# Designing a nanobody against a TusA family sulfurtransferase

The target is a sulfurtransferase TusA family protein from Cyanobacteriota.

Target sequence: MPNPDLDLRGVPCPLSFVRAKLYLEQVPTGTQTVLWVDLGEPVEQVPHSLRTDGYGVAVTPAVDYGVLTVQKS

Starting nanobody, numbered sequentially along the chain: EVQLQESGGGLVQAGGSLRLSCAASGSISSIALMGWYRQAPGKQREVVAVITSSGSTWYVDSVKGRFTISRDNAKNTVYLQMNSLKPEDTAVYYCNVAKSLSRDEQEWGKGTLVTVSS

The two are predicted to dock like this:
């Protein structure tokens, strides 16, 4: 069973975005990172906020959560 | 299992400064994230500033340039230097620590009141 690099289910915005941003600042350039976020506000706002910071983000829905594949260029 | 103790709150006039401190004790192996949150009357709790063990920081826009977060990893203590305080900064300030950035393993302090009078 796959695991995310960072599981943010249960973390509301803006905390979900803040934690994602701080995690991604620690990863090497060129890294793909998989995040899990709640549906609703986080699955909409976290990708938006990360794209604004210059990350590439692909969003794939799971049944109960969103999967964000984040590219740090 | 982790205990958080905030201090440094109080009453201050607008334009003044306060420094908040929060010491973490108890069953601590490592702390990935420390931060300050605040809740004004009738409002939802909001994140003010957070800092990682490596020193990376984040601030809400309304406090950038006025507040500075720092941490002492040896003492497991986080600080919030609050300068140029405004009445809208009035809130109960809560310390938060997380062992990891994942959804579990965080603890909250009991809060310290900051009142900024005009």
């Amino acid at each position: 069973m796959p695991n995310p690099d960072l599981d943010l289910r249960g973390v509301p915005c803006p905390l979900s975005f803040v934690r994602a941003k701080l995690y991604l600042e620690q990863v090497p350039t060129g890294t793909q990172t998989v995040l899990w976020v709640d549906l609703g506000e986080p699955v909409e706002q976290v990708p938006h906020s990360l794209r604004t910071d210059g990350y590439g983000v692909a969003v794939t829905p799971a049944v109960d959560y969103g999967v964000l594949t984040v590219q740090k260029s | 299992e982790v205990q958080l103790q905030e201090s440094g709150g109080g009453l201050v006039q607008a334009g003044g400064s306060l420094r908040l401190s929060c010491a973490a004790s108890g069953s601590i192996s490592s702390i990935a994230l420390m931060g300050w949150y605040r809740q004004a009357p009738g409002k939802q709790r909001e994140v003010v500033a957070v800092i990682t063990s490596s020193g990376s920081t984040w601030y809400v826009d309304s406090v950038k340039g006025r507040f500075t977060i720092s941490r002492d990893n040896a003492k497991n203590t986080v600080y919030l230097q609050m300068n140029s305080l405004k009445p809208e900064d009035t809130a109960v300030y809560y310390c938060n620590v997380a062992k990891s950035l994942s959804r579990d393993e965080q603890e909250w302090g009991k809060g310290t009141l900051v009142t900024v009078s005009s």

All structures and outcomes here are computed rather than measured, with each change judged from a model of the complex.

## Step 1: L33Y

What happens when L33, in the binder's CDR1, becomes tyrosine?

Result: Predicted binding is weaker. L33 only grazes target R19 and L22, and with tyrosine the binder has no reliable placement. The ring may be too bulky for this spot. The starting design remains the current lead.

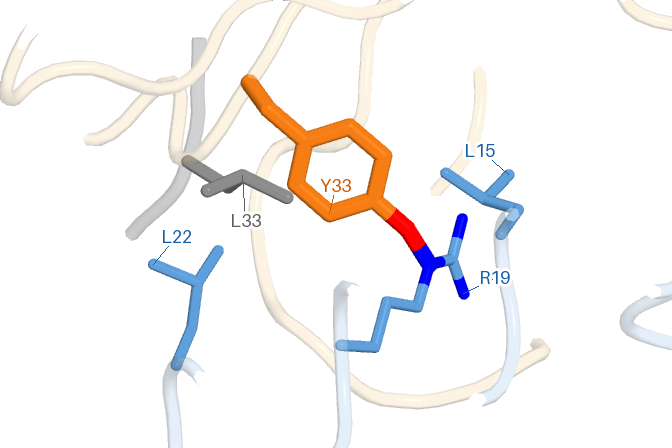
L33Y near target L15, R19 and L22, with the old side chain gray, the new one orange and target residues blue. In every panel, a dashed line is a polar contact in that particular model; the text counts only contacts that most of the models share.

## Step 2: S56R, W58Y, R103H

How does the binder fare with S56R and W58Y in CDR2 and R103H in CDR3?

Result: It ranks worse, and the changes are dropped. Originally, S56 brushes target L22 and E25, W58 rests on target V18, and R103 forms a backbone-to-backbone hydrogen bond with target D7 while lying against R9. The variant's position is uncertain, so no single change can be blamed.

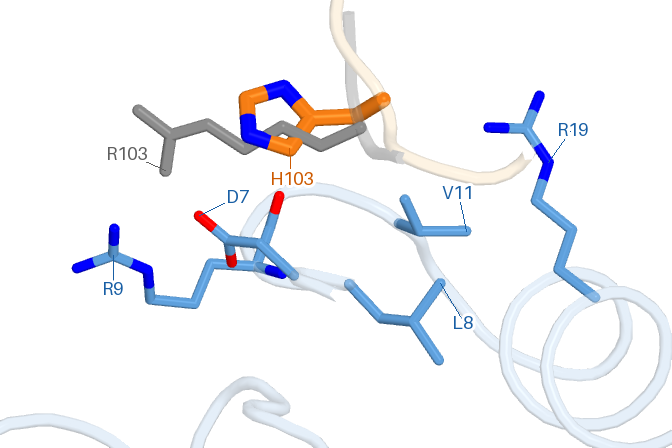
R103H with target D7, L8, R9, V11 and R19.

## Step 3: S54P, N96W, L101Y

What comes of S54P in CDR2 together with N96W and L101Y in CDR3?

Result: Predicted binding is stronger, and all three enter the current lead. Neither S54 nor N96 has a steady target contact, whereas P54 grazes target Q26 and W96 lies against target L15 and R19. Y101 keeps the leucine's backbone hydrogen bond to target R19 and its contact with Y23, and adds contact with L22 and a hydrogen bond to Q26.

Elsewhere, binder L33 meets target R19, binder W58 reaches target L22, and binder S102 bonds to the target's D7 backbone. The two rings plausibly cover more of the helical surface, though this step cannot divide the credit.

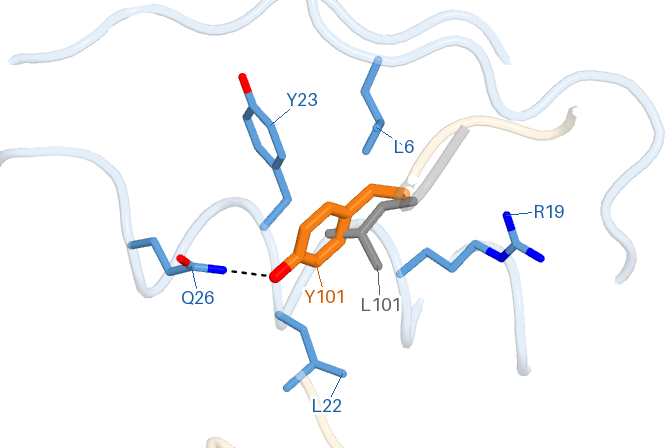
L101Y with target L6, R19, L22, Y23 and Q26.

## Step 4: Y101W

What does tryptophan do in place of Y101 in CDR3?

Result: The design ranks about the same, so tyrosine stays. W101 keeps the backbone bond to target R19 and lies against R19, L22, Y23 and Q26. The hydrogen bond to target Q26 goes, as does binder W96's contact with target R19. Broader ring contact may offset these losses.

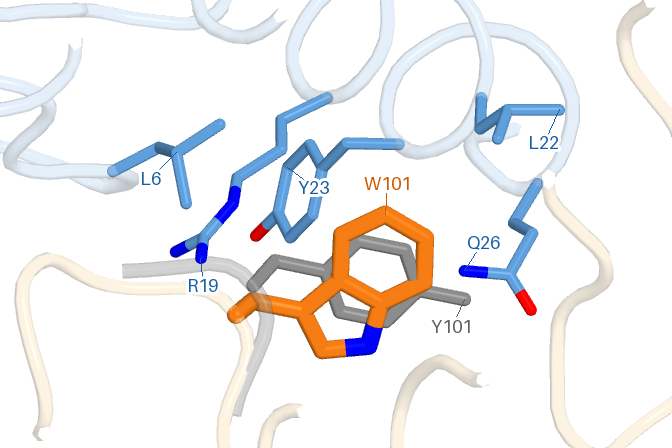
Y101W with target L6, R19, L22, Y23 and Q26.

## Step 5: V50G, S56G, S102I

What follows from V50G and S56G in CDR2, combined with S102I in CDR3?

Result: Predicted binding is far weaker, and none is kept. In the current lead, V50 sits against target V18 and L22, S56 skims L22 and E25, and S102 hydrogen-bonds to D7 and R19. The variant has no dependable pose. Losing valine's hydrophobic surface or the hydroxyl at 102 could each contribute.

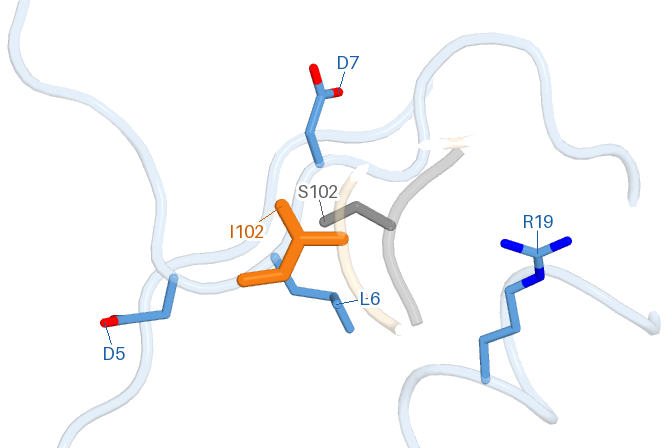
S102I, laid onto the earlier design's pose, with target D5, L6, D7 and R19.

## Step 6: T57V, W96L, Y101G

Where do T57V in CDR2 and W96L and Y101G in CDR3 leave the design?

Result: It ranks far worse and is set aside. T57 only brushes target L22, but W96 covers target L15 and R19, and Y101 spans L22, Y23 and Q26. The variant cannot be placed with confidence. Removing both rings is a likely cause, although the changes are not separated.

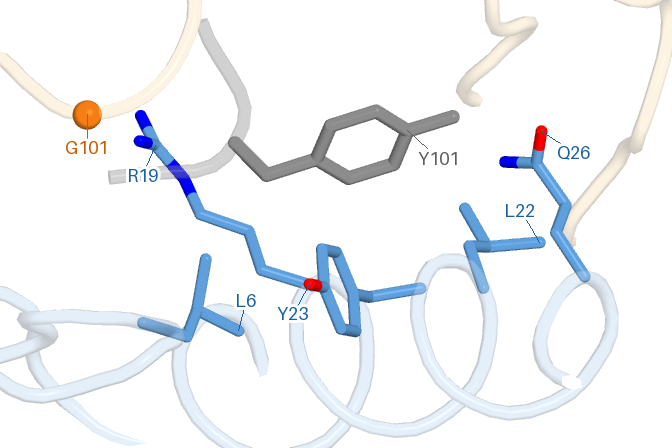
Y101G, laid onto the earlier design's pose, with target L6, R19, L22, Y23 and Q26.

## Step 7: V50L

What is the effect of leucine at position 50 in CDR2?

Result: Predicted binding weakens, so valine stays. V50 nestles against target V18 and L22, while the leucine variant's placement is uncertain. Both side chains are hydrophobic, which suggests that size and shape matter here too.

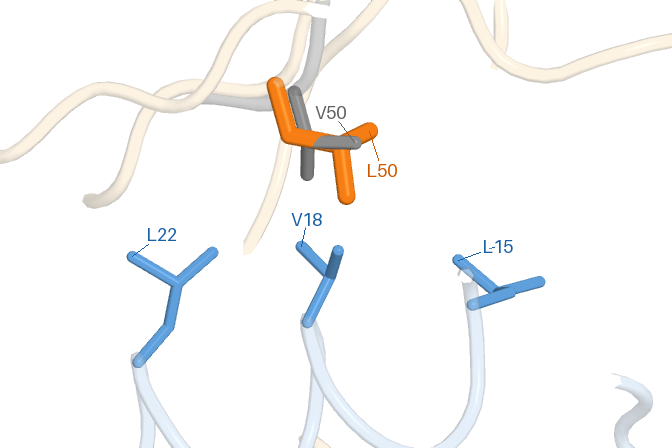
V50L with target L15, V18 and L22.

## Step 8: A98E

How does glutamate at position 98 in CDR3 affect the design?

Result: It ranks far worse, and alanine is retained. A98 makes slight contact with target R19. Glutamate could in principle pair with that arginine, but no reliable pose emerges. A longer, charged side chain may crowd the loop around R19.

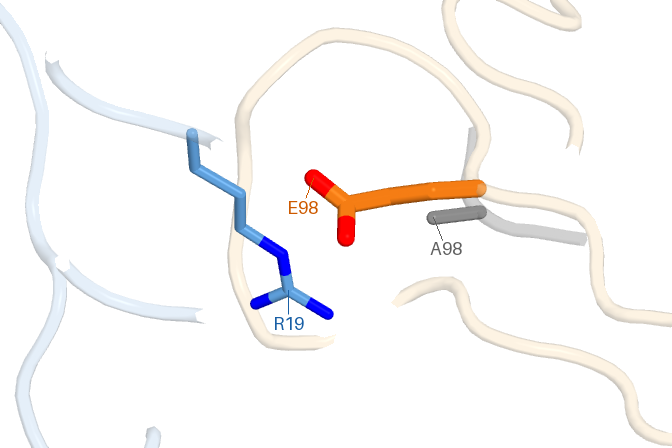
A98E with target R19.

## Step 9: S100W

What if S100 in CDR3 becomes tryptophan?

Result: Predicted binding is much weaker, and the change is discarded. S100 only skims target R19, and the variant lacks a trustworthy placement. The contacts offer little explanation, though a large ring might disturb the loop's shape.

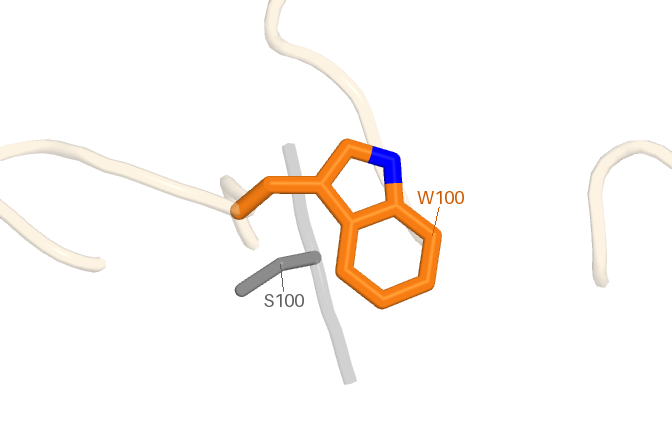
S100W, laid onto the earlier design's pose, with no target residue close enough to draw.

## Step 10: L33V

How does valine compare with leucine at position 33 in CDR1?

Result: The variant ranks far worse, so L33 stays. In the current lead, leucine rests against target R19, whereas with valine the complex is uncertain. Since the larger tyrosine also ranks worse, the position may need leucine's particular shape.

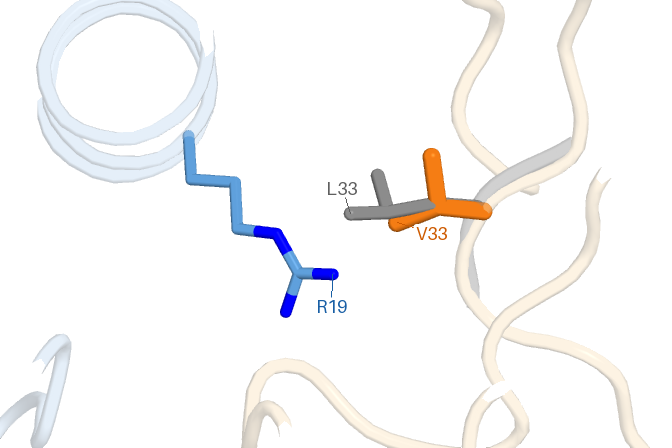
L33V, laid onto the earlier design's pose, with target R19.

## Step 11: L33I, P54R, S102G

What happens with L33I in CDR1, P54R in CDR2 and S102G in CDR3?

Result: Predicted binding is weaker, and the current lead stands. The changes alter the side chain against target R19, replace the proline beside target Q26, and remove the serine hydroxyl near target D7. With no well-defined pose for the variant, their separate effects are unknown.

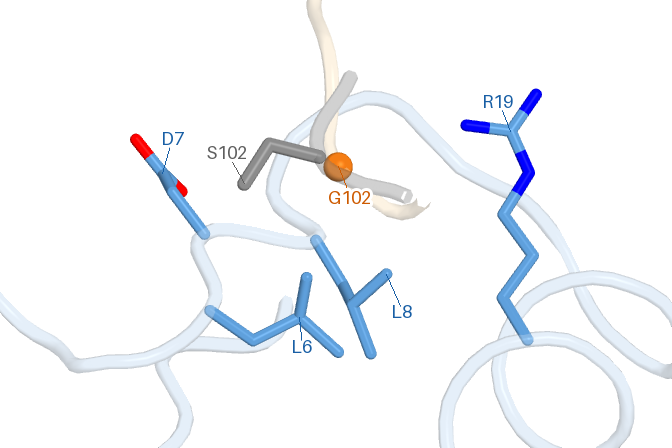
S102G with target L6, D7, L8 and R19.

## Step 12: T52S

What does removing a methyl group from T52 in CDR2 do?

Result: The design ranks far better and becomes the current lead. Position 52 contacts target L22 both before and after, so the differences lie elsewhere. Binder S56 gains a hydrogen bond to target E25, and binder S100 gains a backbone bond to target R19. Binder W58 trades target L22 for P14, while binder L33 loses its hold on target R19. The smaller serine may let the binder settle differently against the helical surface.

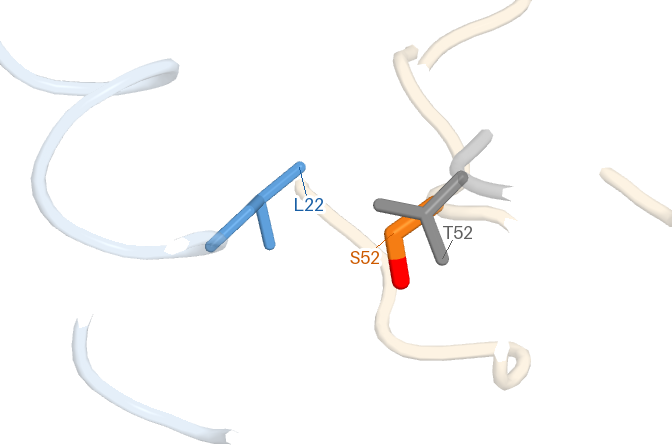
T52S with target L22.

## Step 13: Y101L

What happens if position 101 in CDR3 returns to leucine?

Result: Predicted binding is far weaker, so Y101 stays. Tyrosine now contacts target L6, L22, Y23 and Q26, and of these leucine reaches only Y23, though the backbone bond to R19 survives. Binder S102 loses its bond to target D7, and binder W96 loses contact with target R19 as binder L33 regains it. Given the tie with tryptophan, a large ring seems to be what spans this patch.

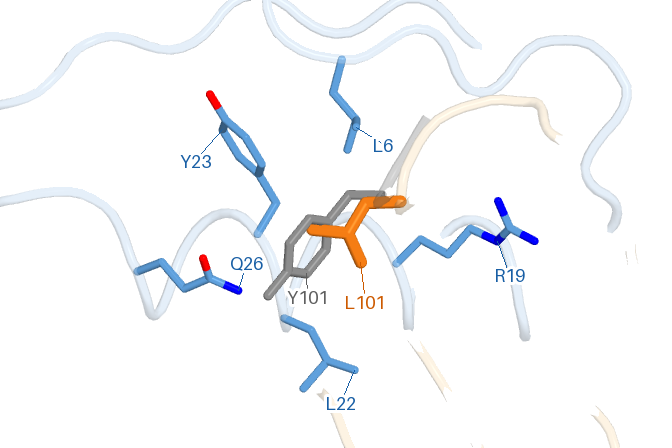
Y101L with target L6, R19, L22, Y23 and Q26.

## Step 14: R103Y

How does tyrosine fare in place of R103 in CDR3?

Result: It ranks worse, and arginine is kept. R103 lies along target D7 and R9, hydrogen-bonds to both backbones and forms a salt bridge with D7. Y103 gives these up and contacts only target V11. Arginine's interactions apparently outweigh any repulsion from the positive charge of target R9.

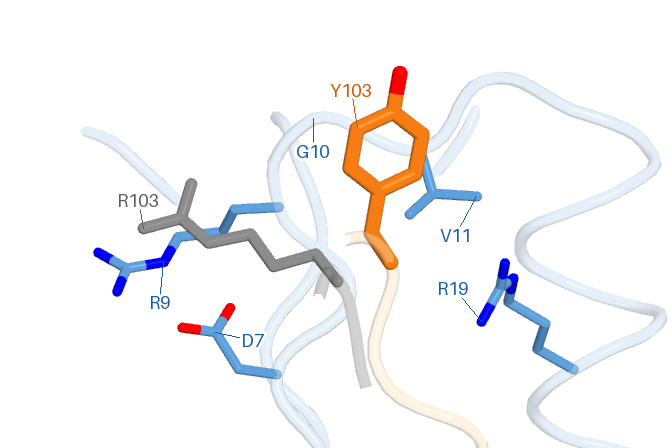
R103Y with target D7, R9, G10, V11 and R19.

## Step 15: D104G

What is the effect of glycine at position 104 in CDR3?

Result: Predicted binding is stronger, and G104 joins the current lead. Neither residue has a steady target contact. Nearby, binder S102 gains contact with target D7, while binder R103 loses its bond to the target's R9 backbone. These shifts do not clearly explain the gain, which may come from a more flexible loop or the removal of a negative charge.

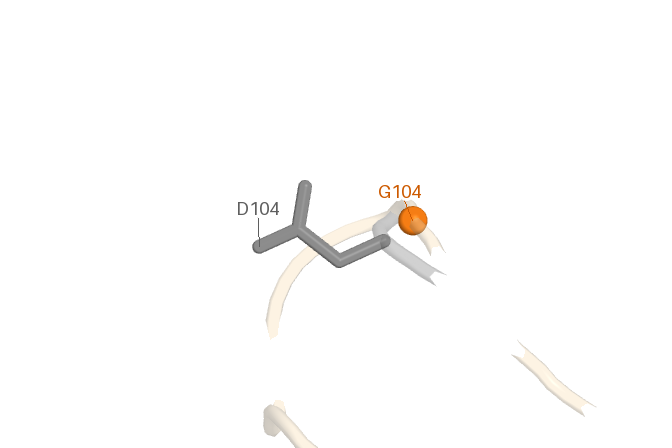
D104G, with no target residue close enough to draw.

## Step 16: V50L, S56T, Y101F

What comes of V50L and S56T in CDR2 alongside Y101F in CDR3?

Result: The design ranks far worse, and all three are dropped. L50 still meets target V18 and L22. T56 touches target L22 and E25 but lacks serine's hydrogen bond to E25, and F101 keeps tyrosine's other contacts but loses the bond to target Q26. Binder V47 leaves target P14, binder Q106 loses its bond to target R19, and binder L33 gains contact with that arginine. The lost hydrogen bonds may matter, but V50L alone also ranks worse in step 7.

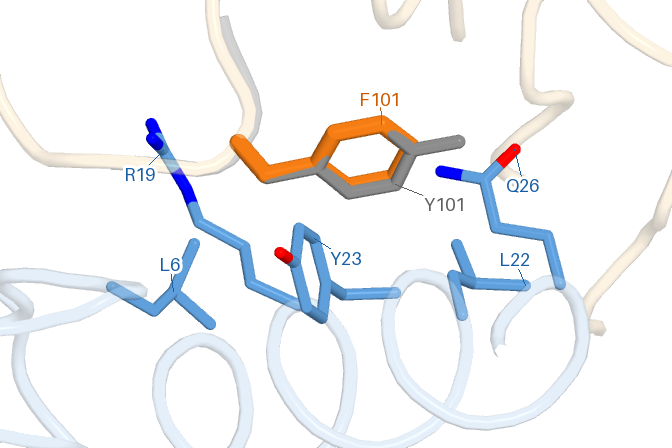
Y101F with target L6, R19, L22, Y23 and Q26.

## Step 17: S56D, Y101R, R103K

How does the binder respond to S56D in CDR2 with Y101R and R103K in CDR3?

Result: Predicted binding is much weaker, and the current lead holds. No reliable pose remains, so explanations are tentative. Aspartate could repel target E25, to which serine bonds. Arginine at 101 removes the ring and puts a positive charge near target R19, while lysine may not reproduce R103's pairing with target D7.

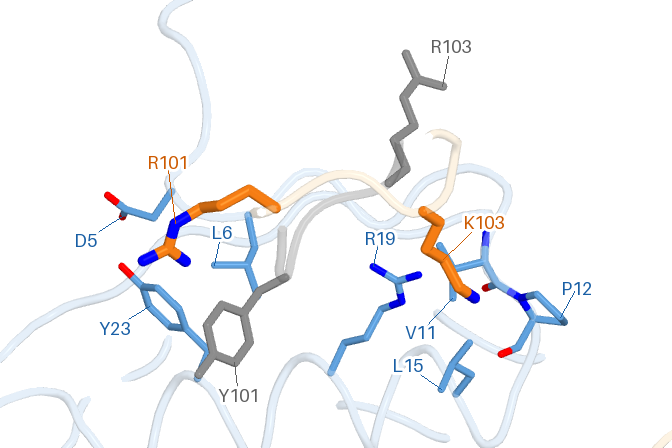
Y101R and R103K, laid onto the earlier design's pose, with target D5, L6, V11, P12, L15, R19 and Y23.

## Step 18: S100T

What does threonine do at position 100 in CDR3?

Result: The ranking is essentially unchanged, and serine stays. Both residues bond to target R19 through the backbone, so a small side-chain difference may matter little. Binder Y101 loses its hydrogen bond to target Q26, suggesting that this bond is not essential.

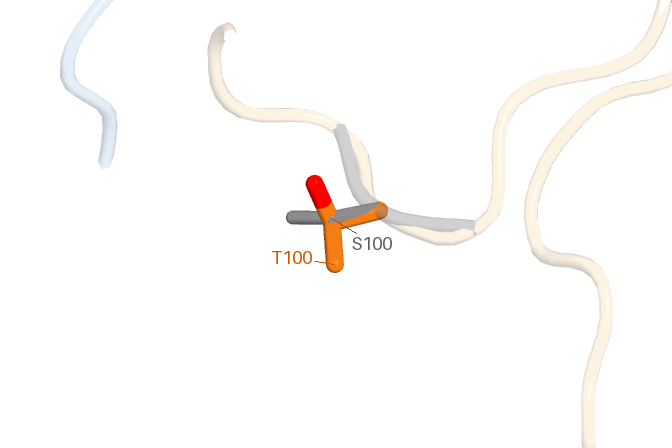
S100T, with no target residue close enough to draw.

## What this target wants from a binder

The best design carries T52S, S54P, N96W, L101Y and D104G. It ranks far better than the start, and its interface is predicted with confidence.

Final sequence: EVQLQESGGGLVQAGGSLRLSCAASGSISSIALMGWYRQAPGKQREVVAVISSPGSTWYVDSVKGRFTISRDNAKNTVYLQMNSLKPEDTAVYYCWVAKSYSRGEQEWGKGTLVTVSS

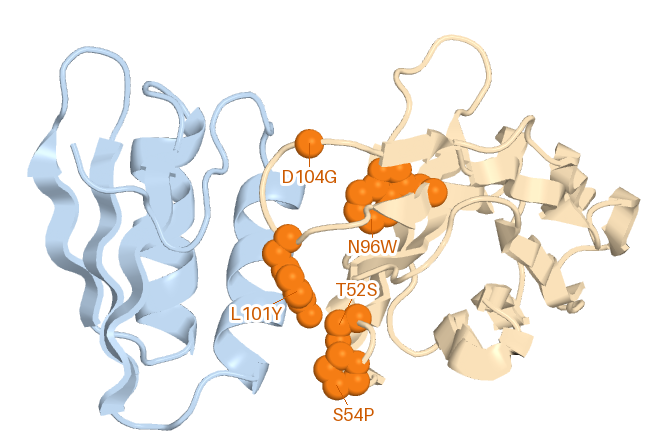
The whole final complex, with the target pale blue, the binder pale orange and side chains that differ from the start as orange spheres.

The predictions favor hydrophobic cover for the target's helical surface. Binder V47 and W58 meet target P14, binder V50 and W58 meet target V18, and binder W96 meets target L15. Position 101 favors a large aromatic residue, tyrosine or tryptophan, across target L22, Y23 and Q26.

The polar contacts center on target R19, which bonds to the binder's backbone at 100 to 102 and to binder Q106. The models also favor arginine at 103 for its salt bridge with target D7, with binder S102 bonding to that residue's backbone and binder S56 to target E25.

Small residues are favored around these contacts: serine at 52, alanine at 98, serine or threonine at 100 and glycine at 104. Changes to avoid, because each alone weakens predicted binding, are tyrosine or valine at 33, leucine at 50 or 101, glutamate at 98, tryptophan at 100 and tyrosine at 103.